Designing a minibinder against a metal-dependent transcriptional regulator

How can a small helical protein cover exposed nonpolar groups while accommodating the charged ones beside them? That is the problem posed by this site on a metal-dependent transcriptional regulator from Victivallis. Made largely of loops, it mixes leucine, methionine and proline with histidines, carboxylates and an arginine.

Target sequence: MSNEPMSSHMEDYLETIALLIEEHGHAHARDVAWRLNVKMPSVTSALKQLAARGCLDYEPNMPVLLTPLGRRLAEDVLKKHRILRHFFQNILLLPPGAANRLACRIEHEVDERAVQAVRTLTLAIESRPDCAALRHYLHETLSGTQSVPDKTIVNSETGV

Starting binder sequence: MEERERYREFFKRQARKYAERIAAERGLELEPSEALEEFIRRGAETGLELYFAGKLNEYDSYIVSLQSKESFSFLFRRR

Predicted starting complex, target first:
């Protein structure tokens, strides 16, 4: 198998295919195009590249099937996504939609070591008894903002 | 009818490709045999059933589970 790292572009395709199969029981190229909001020639090119890498089997007008390798890679991306989304949503208290979008945008840039560090930090903050004061502090400090607000406006309301 | 048979042939090709990949990964050769044809037939029927049931997400788990069966080793020979 190629030693070349999978691009974030190809990882997005794998993740999307895995989600479509989970949600609808199958995935077709046109479903991928709709989900990613890209043109069919781009989808076809990506599917052929993934097939060449051994991640899936692609035939025109047939469902896309992930190989065991493709499923493992898709699951790895999904695992990173869930760890990052959970951190953004439940530790940094971002709105669920924003947490999901940010996780999607950065999951491809965060290596395994960094993702595991985020997971470890998240678990520690959520569950360790000696982090209870920190949990309280974060909740009090961050739950007053839905995003990173303009400093000139929102800080005047944190005293309520 | 014709659509169902096209998908059946597709899943036969996929089952064969799966066995070929495993042989290559393990440094083994895939033996033409009655065992291989039965593996392909069963894999195709399962794939077809899962596709029309909207459960194709279960196909890879099914195929992987076949590797633990004693009869799976009969598909291959050492070089």
């Amino acid at each position: 198998m190629s030693n070349e790292p999978m691009s974030s572009h190809m990882e997005d395709y794998l993740e999307t295919i895995a989600l479509l199969i989970e949600e609808h029981g199958h995935a077709h190229a046109r479903d991928v195009a709709w989900r990613l909001n890209v043109k069919m020639p781009s989808v076809t090119s990506a599917l052929k590249q993934l097939a060449a890498r051994g991640c899936l089997d692609y035939e025109p007008n047939m469902p896309v099937l992930l190989t065991p390798l493709g499923r493992r890679l898709a699951e790895d991306v999904l695992k990173k996504h869930r760890i990052l989304r959970h951190f953004f949503q439940n530790i940094l208290l971002l709105p669920p939609g924003a947490a999901n979008r940010l996780a999607c945008r950065i999951e491809h840039e965060v290596d395994e070591r960094a993702v595991q560090a985020v997971r470890t930090l998240t678990l520690a903050i959520e569950s360790r008894p000696d982090c209870a004061a920190l949990r309280h502090y974060l909740h009090e400090t961050l739950s007053g903002t839905q995003s990173v607000p303009d400093k000139t406006i929102v800080n005047s309301e944190t005293g309520v | 009818m014709e659509e169902r048979e096209r998908y059946r042939e597709f899943f036969k090709r996929q089952a064969r490709k799966y066995a070929e990949r495993i042989a290559a990964e393990r440094g083994l050769e895939l033996e033409p045999s009655e065992a291989l044809e039965e593996f392909i037939r069963r894999g195709a029927e399962t794939g077809l059933e899962l596709y029309f049931a909207g459960k194709l997400n279960e196909y890879d788990s099914y195929i992987v589970s076949l590797q633990s069966k004693e009869s799976f080793s009969f598909l291959f020979r050492r070089r």

All structures and outcomes here are computed predictions, with no binding measurements behind them. Each trial mutates the working design, the best binder so far, which is initially the starting sequence.

Problem 1. Binder Arg21, in helix 1, forms a salt bridge with target Asp57 and lies against Thr67. Binder Asn57, in helix 3, contacts target Ile21. What does Arg21Val/Asn57Ser do?

Solution. The variant is expected to be a weaker binder and is set aside. It has no reliable placement on the target, so its contacts are unknown. Valine cannot form the salt bridge, a plausible cost, but the trial does not separate the two mutations.

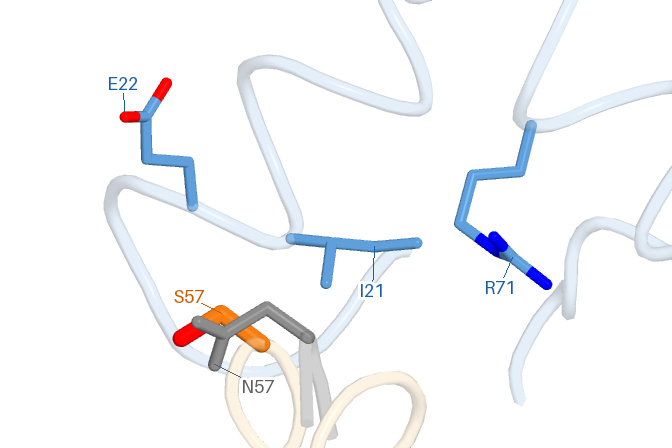
Asn57Ser is shown near target Ile21, Glu22 and Arg71, with the old side chain gray, the new one orange and target residues blue. The close-ups each come from a single predicted structure, whose polar contacts are dashed; the text counts only contacts that most of the models share.

Problem 2. Binder Phe10, in helix 1, rests against target Glu59, Met62, Pro63 and Leu65. How does Phe10Met fare?

Solution. The modelled interaction gets weaker, so Phe10 stays. The variant's position is uncertain, but a flexible methionine probably covers this patch less well than a broad, rigid ring.

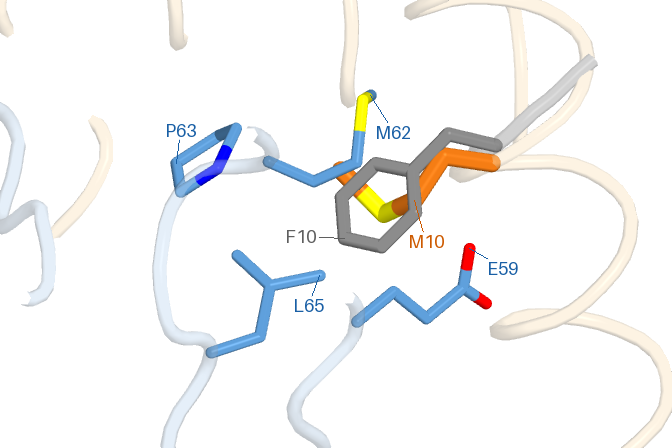
Phe10Met is shown with target Glu59, Met62, Pro63 and Leu65.

Problem 3. In binder helix 3, Lys55 grazes target Gly25, and Asn57 contacts target Ile21. What follows from Lys55Asn/Asn57Arg?

Solution. The pair is predicted to be tolerated, without a gain, and is not kept. Asn55 still grazes Gly25, while Arg57 only brushes target Ile21 and Glu22. Both binder positions seem peripheral, which makes Arg21Val the likelier culprit in the first trial.

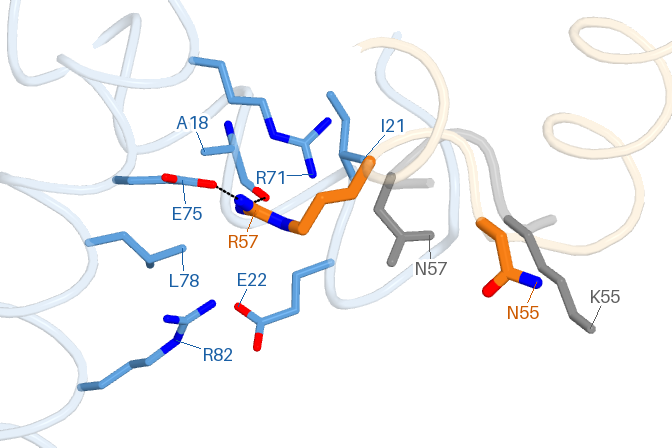
Lys55Asn/Asn57Arg is shown with target residues including Ile21, Glu22 and Arg71.

Problem 4. Binder Lys55 has only its slight contact with target Gly25. What is the effect of Lys55Arg?

Solution. Predicted binding is about the same, and lysine remains. Arginine keeps the charge and the same glancing contact, apparently finding no new partner.

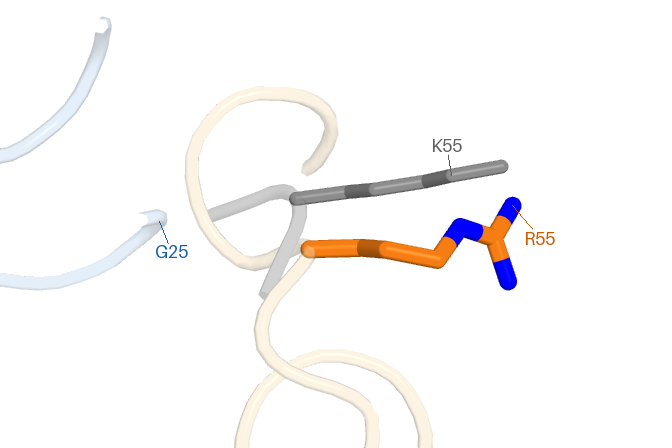
Lys55Arg is shown beside target Gly25.

Problem 5. Binder Tyr51, in helix 2, sits against target His26 and Pro63 and hydrogen-bonds to His28. What happens with Tyr51Thr?

Solution. It comes out far behind in the prediction and is dropped. No dependable complex emerges. Threonine retains a hydroxyl, but is probably too short to reach His28 or fill the space left by the ring.

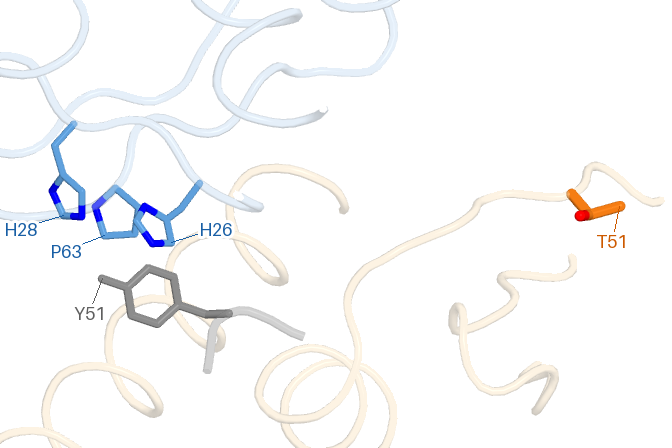
Tyr51Thr is laid onto the earlier design's pose, with target His26, His28 and Pro63.

Problem 6. Binder Leu56, in helix 3, contacts target His26 and Leu65, and its backbone hydrogen-bonds to that of target Gly25. Binder Phe10 covers the patch around target Met62 and Pro63. How does Phe10His/Leu56Gln compare?

Solution. This is a poorer predicted binder, and the working design stands. Its contacts cannot be assigned with confidence. Both mutations put polar groups where nonpolar ones met target Leu65, which may make burial more costly, though either could be responsible.

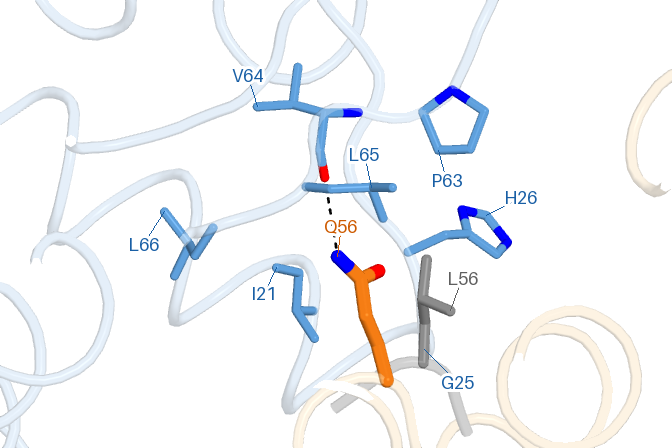
Leu56Gln is shown with target residues including Gly25, His26 and Leu65.

Problem 7. Binder Arg6, in helix 1, leans on target Met62. What does the charge reversal Arg6Glu do?

Solution. The modelled interaction is essentially unchanged, and Arg6 is retained. Glutamate only skims Met62, suggesting that neither the fuller contact nor the positive charge matters much here.

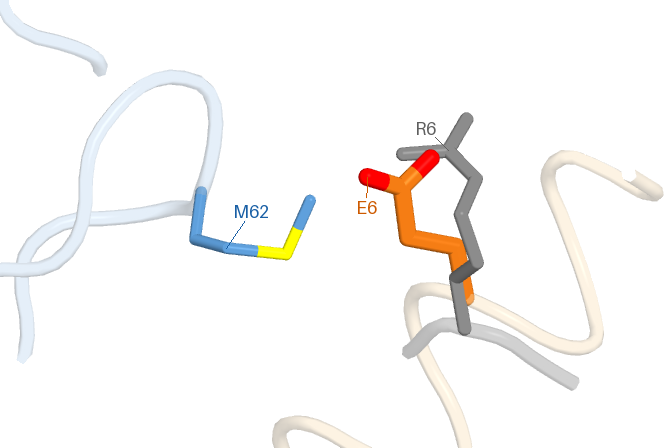
Arg6Glu is shown beside target Met62.

Problem 8. Binder Gln14, in helix 1, touches target Asp57 and Leu65. What comes of Gln14Val?

Solution. The variant is expected to be a stronger binder and becomes the working design. Valine touches only Asp57 in this model, so the contacts do not explain the gain. A nonpolar side chain may be easier to bury here than an amide, which must give up hydrogen bonds to water.

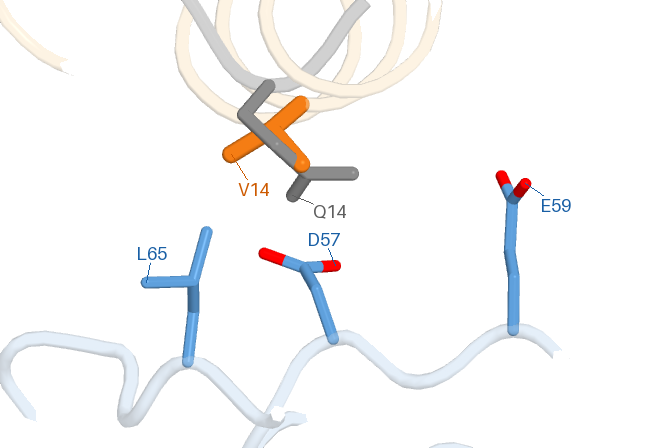
Gln14Val is shown with target Asp57, Glu59 and Leu65.

Problem 9. In binder helix 1, Phe11 lies against target Leu65, and Arg21 pairs with target Asp57. How does Phe11Ile/Arg21Ile fare?

Solution. The combination is predicted to be severely damaging and is discarded. There is no trustworthy bound structure to inspect. Both trials that remove Arg21 fall behind, consistent with a useful salt bridge, but neither isolates it, and losing the Phe11 ring may also matter.

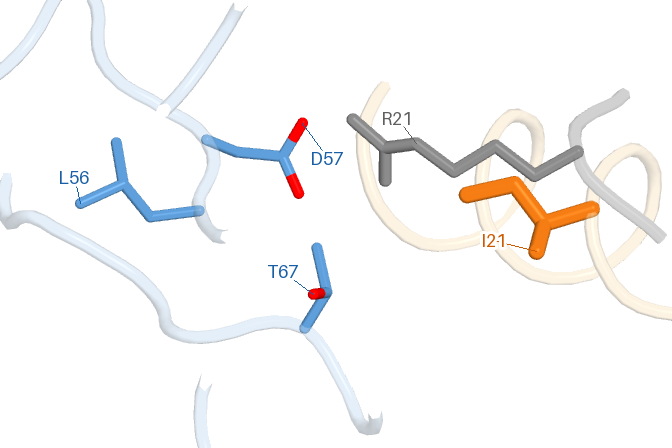
Arg21Ile is shown with the target's Leu56, Asp57 and Thr67.

Problem 10. Binder Val14 contacts target Asp57. What does the longer side chain of Val14Met change?

Solution. The two designs come out about level in the prediction, so valine stays. Methionine reaches target Leu65 as well as Asp57. The position seems to have room for a larger nonpolar group without rewarding it.

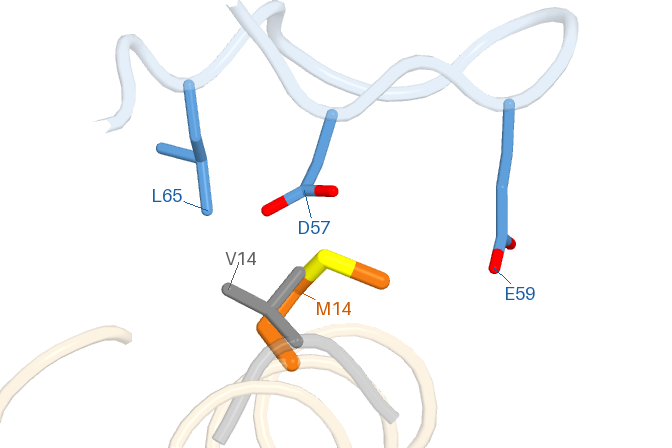
Val14Met is shown with target Asp57, Glu59 and Leu65.

Problem 11. Val14Thr swaps a methyl for a hydroxyl in the binder side chain next to target Asp57. What is the result?

Solution. The modelled interaction weakens, and valine is kept. Threonine contacts target Leu65 instead of Asp57. Since the two side chains are similar in shape, polarity is the likely cause, in keeping with valine's advantage over glutamine.

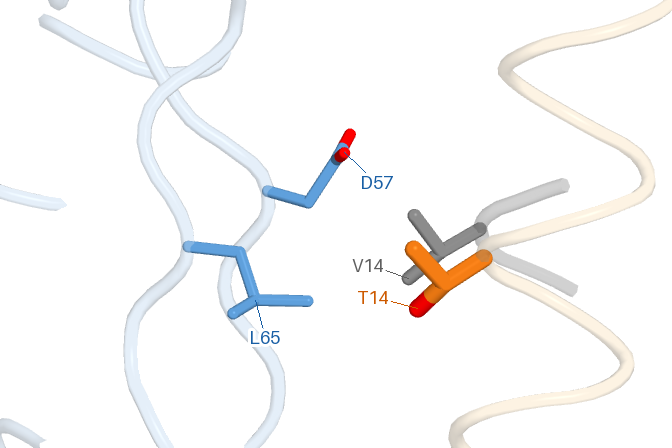
Val14Thr is shown with target Asp57 and Leu65.

Problem 12. Binder Tyr51 meets target His26 and Pro63 and hydrogen-bonds to His28. How does Tyr51Arg, which supplies a long hydrogen-bond donor, compare?

Solution. It is a much poorer predicted binder and is not adopted. The model cannot place it reliably. With short threonine and long arginine both far behind, the site probably favors tyrosine's combination of an aromatic ring and a well-placed hydroxyl.

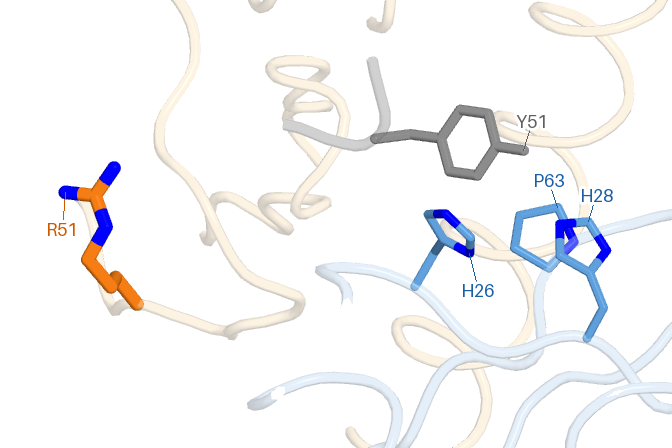
Tyr51Arg is overlaid on the earlier design's pose, with target His26, His28 and Pro63.

Problem 13. Binder Phe39, in helix 2, has no consistent contact with the target. What does Phe39Val do?

Solution. The mutation is predicted to be neutral and is not carried forward. Valine also lacks a lasting target contact. Elsewhere, binder Lys17 gains a salt bridge with target Asp57, while binder Tyr59 loses contact with target Leu65. These shifts may cancel, or may simply be minor.

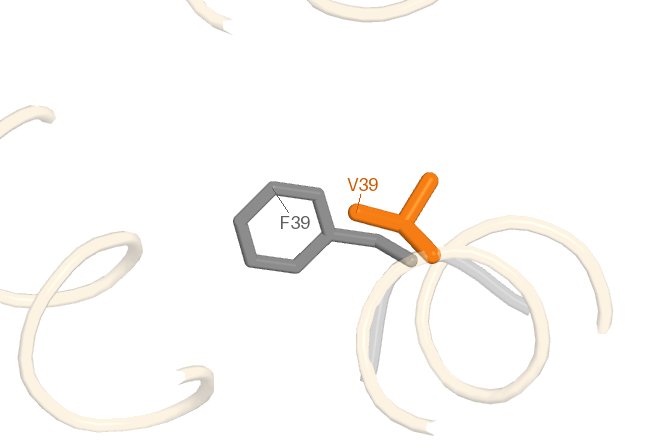
Phe39Val is shown, with no target residue near enough to draw.

Problem 14. Binder Val14 sits against target Asp57. What happens when Val14Ile adds a carbon?

Solution. Predicted binding hardly moves, and valine remains. Isoleucine touches target Asp57 and Leu65, while binder Tyr59 loses its contact with Leu65. Valine, methionine and isoleucine fare alike, so nonpolar character appears to count for more than exact size.

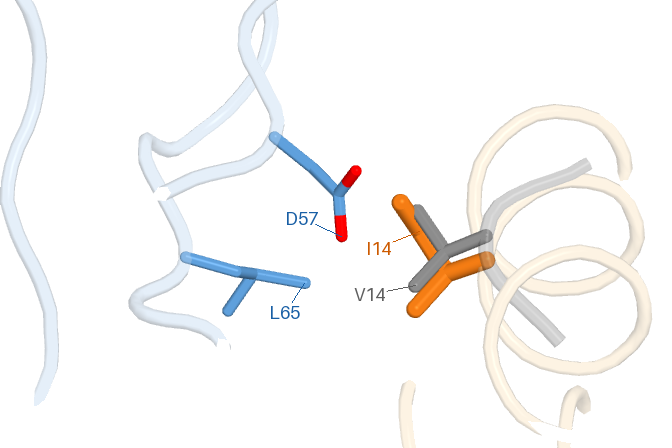
Val14Ile is shown with target Asp57 and Leu65.

Problem 15. In the working design, Asp60 of helix 3 lies against target Arg71 and forms a salt bridge with it. Binder Ser73, in helix 4, makes no persistent target contact. What follows from Asp60Ser/Ser73Arg?

Solution. The variant comes out ahead in the prediction, and both mutations join the working design. Ser60 still touches Arg71, without the salt bridge, and Arg73 finds no regular partner on the target. Binder Lys17 gains a salt bridge with target Asp57, but that also appeared with Phe39Val, without a net benefit. The contacts therefore leave the gain unexplained, and neither mutation can be credited alone.

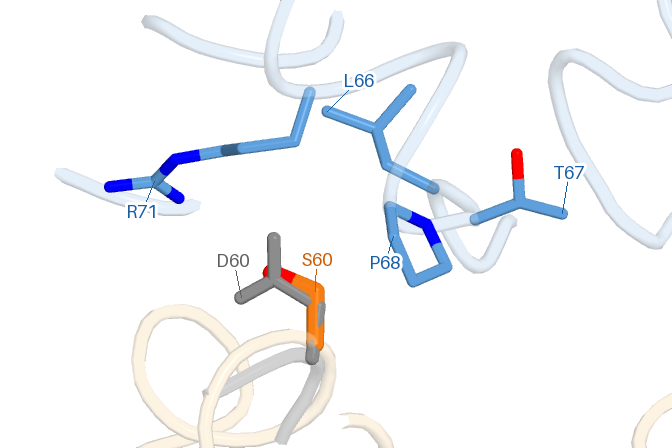
Asp60Ser is shown with target Leu66, Thr67, Pro68 and Arg71.

Problem 16. Binder Tyr18, in helix 1, rests on target Pro68. What is the effect of Tyr18Trp?

Solution. The mutation is predicted to be advantageous and is kept. Tryptophan retains the Pro68 contact, extends to target Thr67 and hydrogen-bonds to target Asp57, while binder Lys17 loses its bridge to that aspartate. The indole probably suits this spot because it offers both a wider face for packing and an NH for hydrogen bonding.

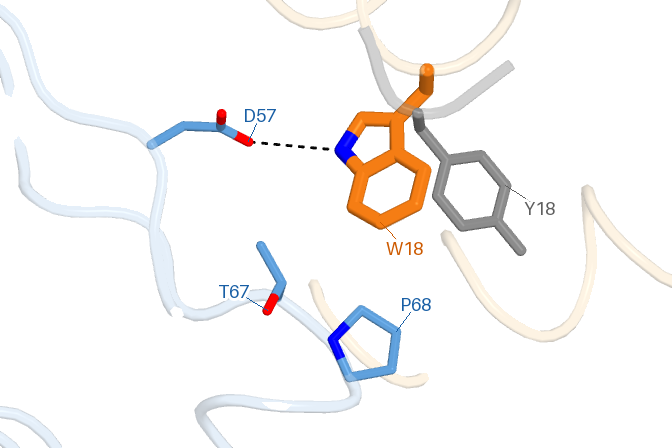
Tyr18Trp is shown with target Asp57, Thr67 and Pro68.

The best design overall carries Gln14Val/Tyr18Trp/Asp60Ser/Ser73Arg. It is expected to be a far stronger binder than the starting design, and its interface is modelled with confidence.

Final binder sequence: MEERERYREFFKRVARKWAERIAAERGLELEPSEALEEFIRRGAETGLELYFAGKLNEYSSYIVSLQSKESFRFLFRRR

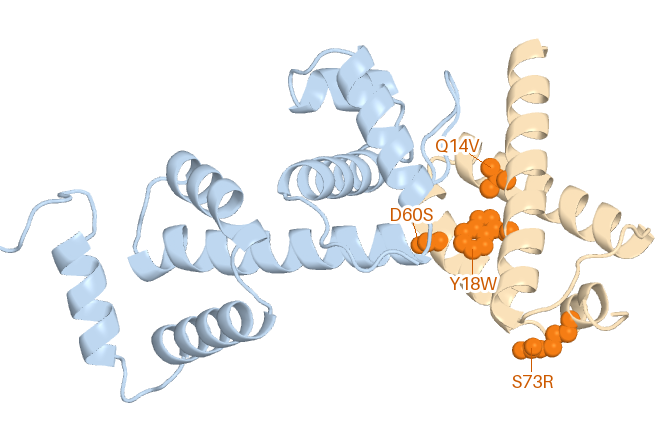
The final complex is shown with the target pale blue, the binder pale orange and the side chains that differ from the start as orange spheres.

The predictions favor a binder that covers target Met62, Pro63 and Leu65 with aromatic and other nonpolar side chains. Binder Tyr7, Phe10, Phe11, Leu56 and Tyr59 do this, though only Phe10 among them is tested alone. Binder Tyr51 is the clearest requirement, with its ring at target His26 and Pro63 and its hydrogen bond to His28. Around target Asp57, the predictions favor valine, isoleucine or methionine at binder position 14, a tryptophan at 18 that also covers target Thr67 and Pro68, and probably an arginine at 21 for the salt bridge. Binder Ser60, Ile63 and Val64 add further contact with Pro68, although serine at 60 is supported only together with arginine at 73.

The changes to avoid, on these predictions, are removing the ring at binder position 10 or 51 and placing a polar side chain at 14. Replacing Phe11, Arg21 or Leu56 also looks risky, on the evidence of paired mutations. Binder positions 6, 39, 55 and 57 show some latitude, and a salt bridge to target Arg71 appears dispensable.